# Substitution by substitution: a minibinder against RuvC

The target is RuvC from Stappiaceae, a resolvase that cuts Holliday junctions in DNA. The site is a largely helical surface with hydrophobic side chains and exposed loop backbone, and the binder is a 63-residue pair of helices. All structures and outcomes here come from computation, not experiment.

Target sequence: MKIAGLDVATNTGWCIAEGQSFETGLFRNKPKSNCKITREAERNYNFRRWLWGFLKIKEIEFVAIEERIKGEMTKTEVDRFGRKSKKSISNDSAKATAAYLNGCAQEVCFSLSIPFVLVPVQTWRAAFNGGQKPDLGEDQKDVTRRICEMMKIDVKSKDAADAAGIAFWAQIHTKTERLQGAAGPLFEGEAA

Starting binder: MKKEKEREELFQLYFEAQAEAFAKLDKKYKDGFNDPEYEKELQESFSKAFKKFEALYKKYKKK

Each design modifies the template, meaning the best binder so far. Residues belong to the binder unless marked as the target's.

## 1. F11L+A19Y+F22L

All three are in helix 1. F11 rests against target Q20, F22, M151 and F168, A19 against target I172, and binder F22 against target T123, A127, W169 and I172.

With these substitutions, engagement will likely be impaired. No reliable pose emerges. Removing two rings while enlarging a small contact residue may spoil the fit, but the effects can't be separated.

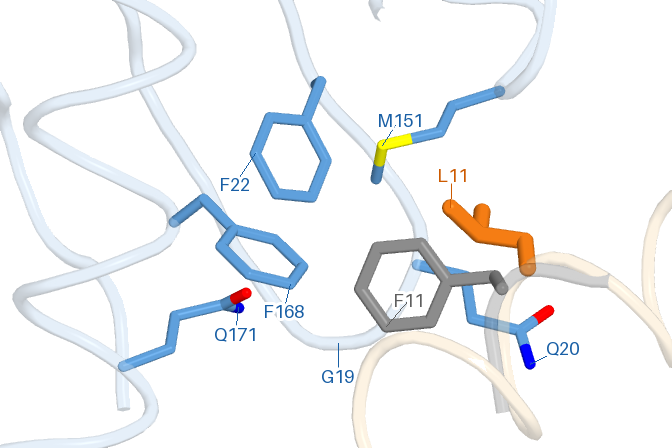
F11L near target Q20, F22, M151 and F168, with the old side chain gray, the new one orange and target residues blue. Here and below, any dashes link polar atoms that lie close in one sampled model; the discussion ignores those that don't recur across predictions.

## 2. Y14F+F22N+F50Y

Y14 hydrogen-bonds to the backbone of target F128 and G130. F22 covers the patch around target W169, and F50, in helix 2, meets target G130, Q132, I147 and M150.

The combination is predicted to be very harmful to binding, and its placement is uncertain. Losing Y14's hydroxyl and putting an amide on a hydrophobic patch are both plausible causes.

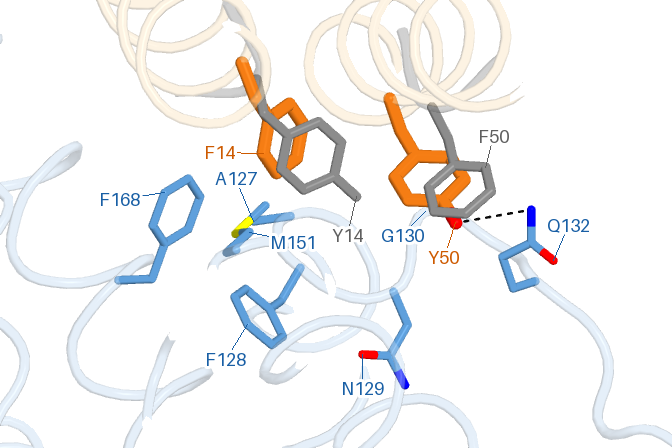
Y14F and F50Y with target F128, G130, Q132 and M151.

## 3. Y14R

Besides its hydrogen bonds, Y14 lays its ring against target F128, M151 and F168.

Relative to the template, Y14R weakens the predicted association. Arginine bonds to the backbone of target A127 and F128 but loses target G130 and M151. A flexible, charged chain probably fills this hydrophobic spot less well.

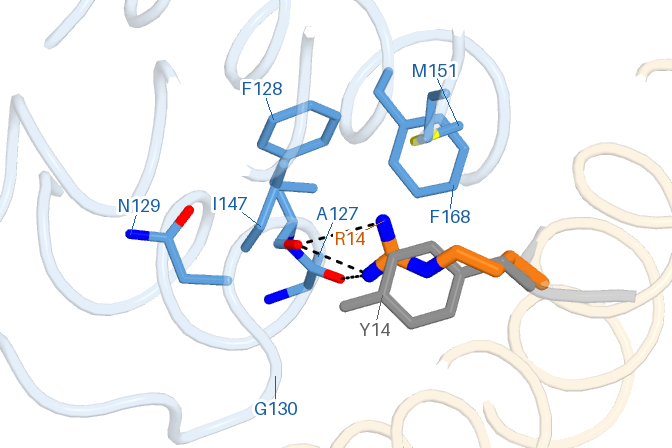
Y14R with target A127, F128, G130, M151 and F168.

## 4. F11Y

This adds a hydroxyl to the ring lying between target Q20, F22, M151 and F168.

Engagement will likely be preserved. Y11 hydrogen-bonds to target Q171 and the backbone of target G19, while its contact with target M151 and E8's bond to target Q20 disappear. Gains and losses may cancel, and the template stays.

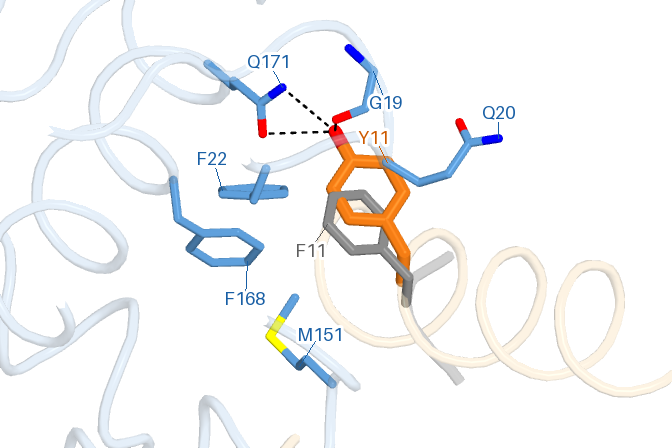
F11Y with target G19, Q20, M151 and Q171.

## 5. E8S

E8, early in helix 1, leans on target Q20 and has a backbone hydrogen bond with it.

For modelled binding, E8S is beneficial. Serine keeps that bond and adds another to target Q20, while Q18 picks up target I172. A short hydroxyl side chain seems to suit this polar edge. E8S goes into the template.

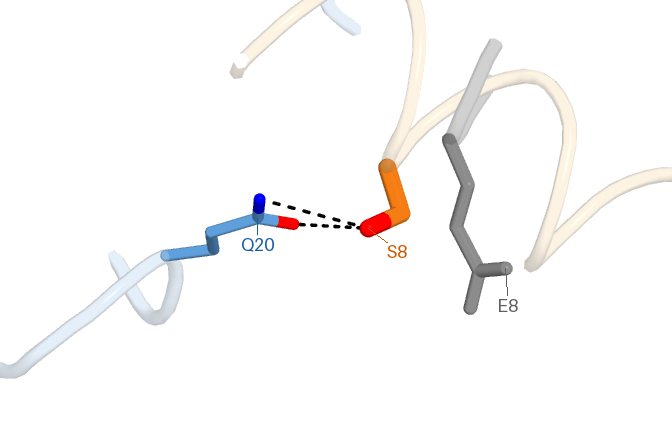
E8S beside target Q20.

## 6. A19V

In the new template, A19 only grazes target I172.

A19V weakens the computed association. Valine contacts target I172 and K175, so extra contact isn't automatically useful. Its branched side chain may crowd the interface, and it favors helices less than alanine does.

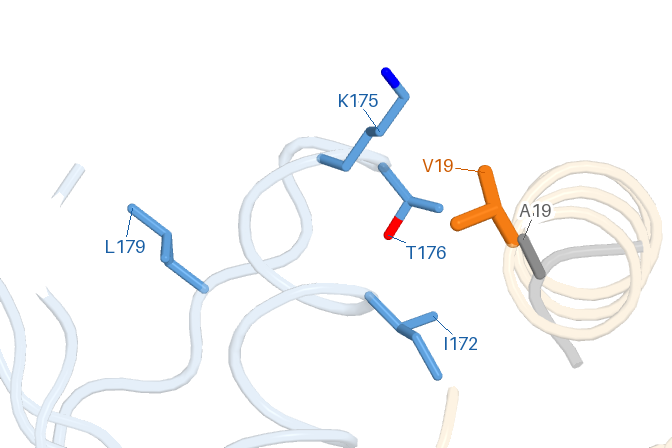
A19V with target I172, K175 and T176.

## 7. F11W+E16N+K61E

F11 sits by target Q20, F22, M151 and F168. Neither E16 nor K61 has a lasting target contact.

Engagement will likely be severely impaired. W11 bonds to target G19 and Q171, E61 forms a salt bridge with target K152, and N16 makes no stable contact. However, S8 loses both bonds to target Q20, perhaps displaced by the larger ring.

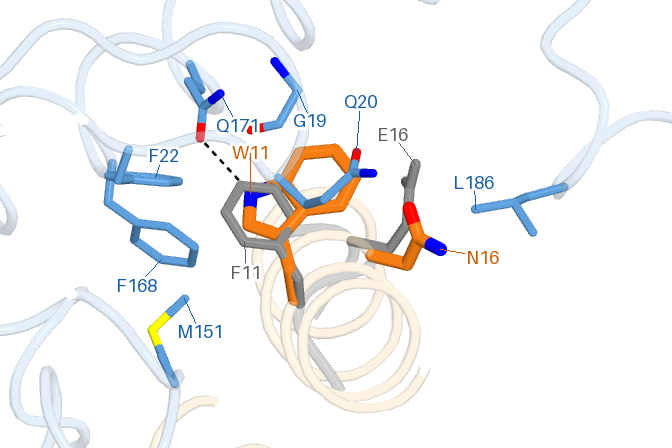
F11W and E16N with target G19, Q20, F168 and Q171.

## 8. F11W

Now only the phenylalanine next to target Q20 and F168 changes.

F11W alone is predicted to be very harmful. Tryptophan makes the same contacts as in design 7, and S8 again loses both bonds. This substitution is enough for a large drop, possibly because the indole is too bulky in this setting.

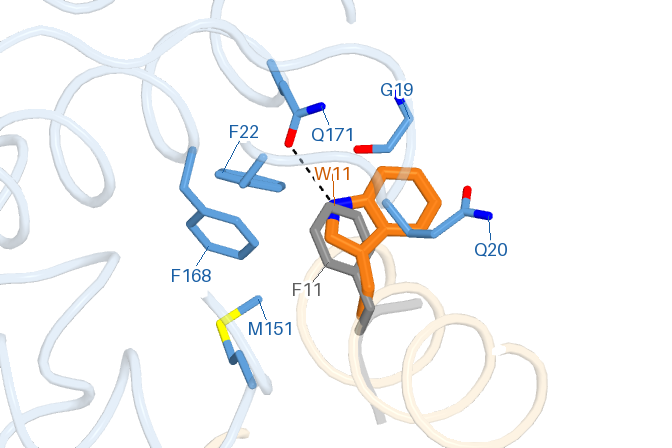
F11W with target G19, Q20, F22 and Q171.

## 9. E16R

E16, on helix 1, has no persistent partner on the target.

Reversing its charge weakens the predicted association. Arginine finds no partner either, and S8's backbone bond with target Q20 is lost. The contacts offer no direct explanation.

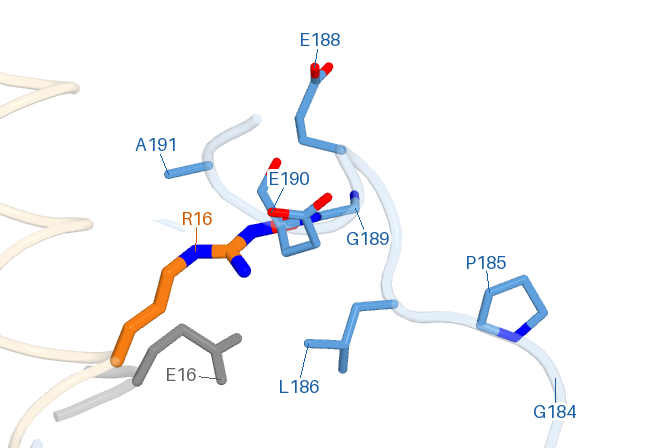
E16R near target P185, L186, E188 and E190.

## 10. K5E+S8E+F15L

K5 makes no regular contact, S8 bonds to target Q20, and F15 lies across target F168, Q171, I172 and K175.

Engagement will likely be greatly impaired. E5 stays free, E8 gives up serine's extra bond, and L15 no longer reaches target K175. Undoing E8S probably contributes, but no substitution is isolated here.

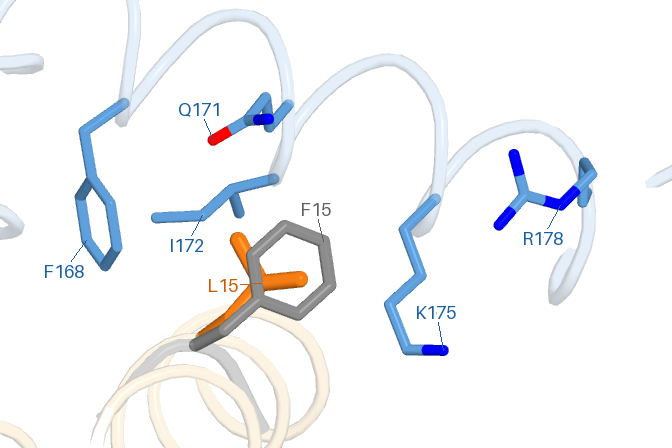
F15L with target F168, Q171, I172 and K175.

## 11. L13A

L13 neighbors Y14 but has no consistent target contact.

L13A is very harmful to predicted binding. Alanine makes no contact either, and E16 even gains a salt bridge to target K175. The interface doesn't explain the drop, though leucine may help support the binder's fold.

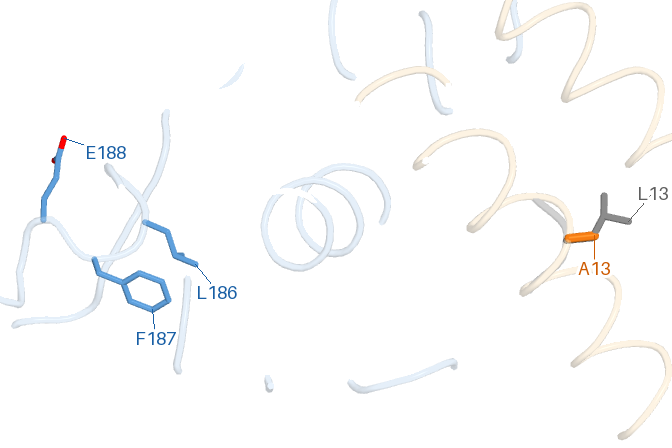
L13A near target L186, F187 and E188.

## 12. Q43I

Q43, in helix 2, just brushes target G131.

Q43I leaves the modelled association about the same. Isoleucine skims target A126 and G131, and S47 gains a bond to the backbone of target G130. The position seems too peripheral to matter much, and Q43 stays.

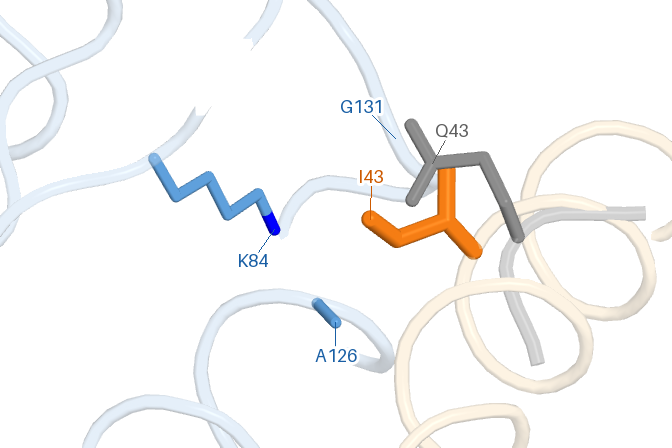
Q43I with target A126 and G131.

## 13. Q12Y

Q12 makes only glancing contact with target Q20.

With tyrosine here, engagement will likely be impaired. The ring settles against target Q20, and S8 loses its backbone bond there. The added bulk may disturb that polar contact.

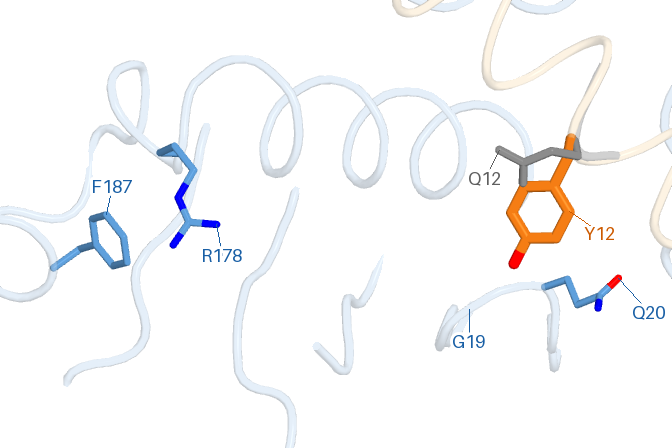
Q12Y with target G19 and Q20.

## 14. E16Q

This neutralizes E16, which has no stable target contact.

For predicted binding, E16Q is inconsequential. Glutamine only just reaches target K175. The negative charge appears dispensable, and the template is unchanged.

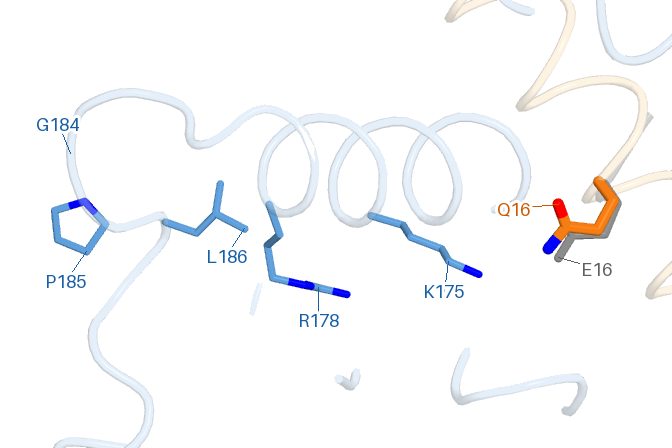
E16Q near target K175, R178 and L186.

## 15. F46Q

F46, in helix 2, covers target A126, A127 and G130.

F46Q barely alters the computed association. Glutamine keeps target A126 and G130, suggesting that this shallow surface doesn't need a ring. The substitution isn't carried forward.

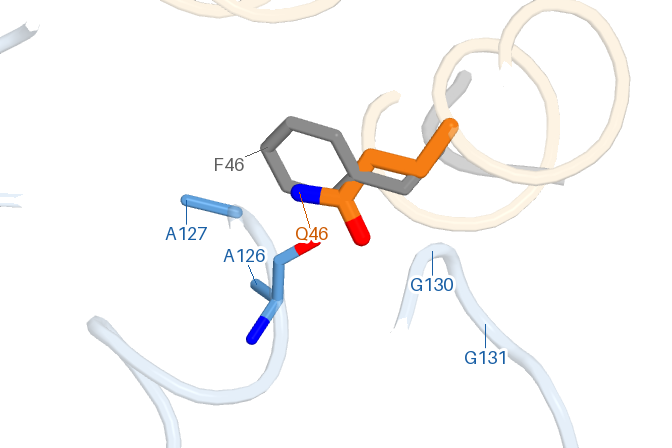
F46Q with target A126, A127 and G130.

## 16. F11W+F15L+F46H

F11 and F15, a helical turn apart, both touch target F168, and F15 extends to target Q171, I172 and K175. F46 lies on target A126, A127 and G130.

Engagement will likely be enhanced. The binder shifts, and W11 contacts target G19, Q20 and F22 and hydrogen-bonds to target Q171. L15 and H46 keep their predecessors' partners, A19 gains target K175, and binder F22 gains target T176 while losing target A127.

S8 loses both its bonds, as in design 8, so that loss alone doesn't decide the outcome. The smaller L15 may make room for tryptophan, though H46 could also contribute. All three join the template.

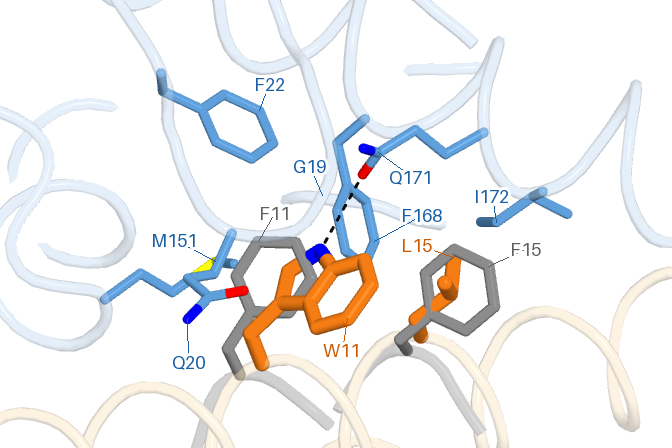
F11W and F15L with target Q20, F22, F168, Q171 and I172.

## 17. L10I

L10 is at the fringe of the interface, hardly reaching target M150.

L10I is predicted to harm binding. Isoleucine contacts target M151 and K152, but Q18 loses target I172 and its bond to the backbone of target A127. Branching near the backbone may nudge helix 1 out of place.

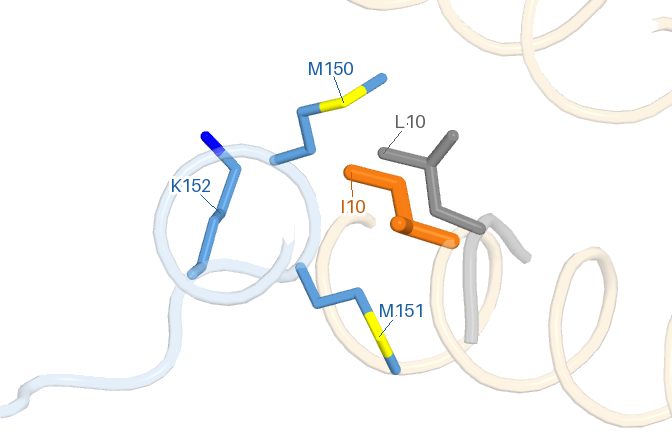
L10I with target M150, M151 and K152.

## 18. Y14L+Q43I+S47K

Y14 now bonds to the backbone of target A127, F128 and G130. Q43 and S47 sit loosely beside target G131.

Together these greatly weaken the predicted association. The pose moves, and L14 keeps target M151 and F168 but none of the hydrogen bonds. I43 and K47 both contact target A126. Losing tyrosine is the likeliest cause, although it isn't isolated.

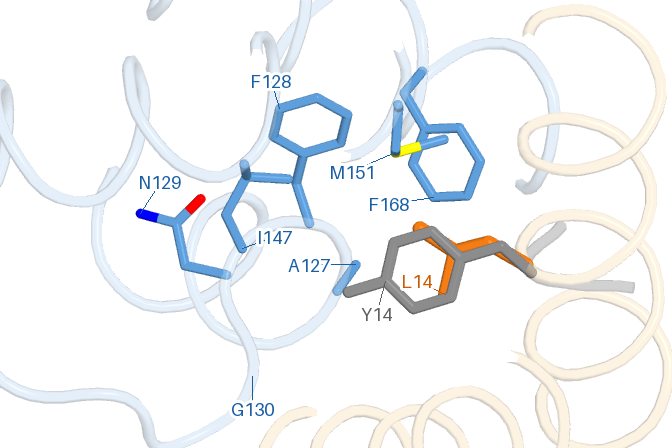
Y14L with target A127, F128, G130, M151 and F168.

## What this target wants from a binder

The best binder is design 16, carrying E8S+F11W+F15L+F46H. It is predicted to bind far better than the start, with a confidently modelled interface.

Final binder: MKKEKERSELWQLYLEAQAEAFAKLDKKYKDGFNDPEYEKELQESHSKAFKKFEALYKKYKKK

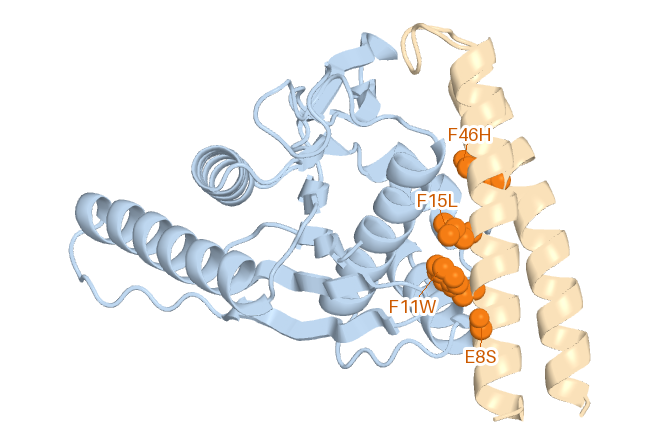
The final complex, with the target pale blue, the binder pale orange and side chains that differ from the start as orange spheres.

The predictions favor tyrosine at 14, pairing a ring against target F128, M151 and F168 with hydrogen bonds to the nearby backbone. Q18 adds another bond to target A127. Position 11 suits an aromatic residue, with tryptophan favored only alongside L15 and H46. L15, a small A19 and F22 cover the surface around target I172, and serine beats glutamate at 8 in the original setting.

On helix 2, F50, F53 and Y57 surround target M150, though none is tested alone. Position 46 accepts polar side chains.

The models argue against replacing Y14, trimming L13, or introducing I10, Y12, R16 or V19. Added bulk at the edges often gains a contact while lowering predicted binding.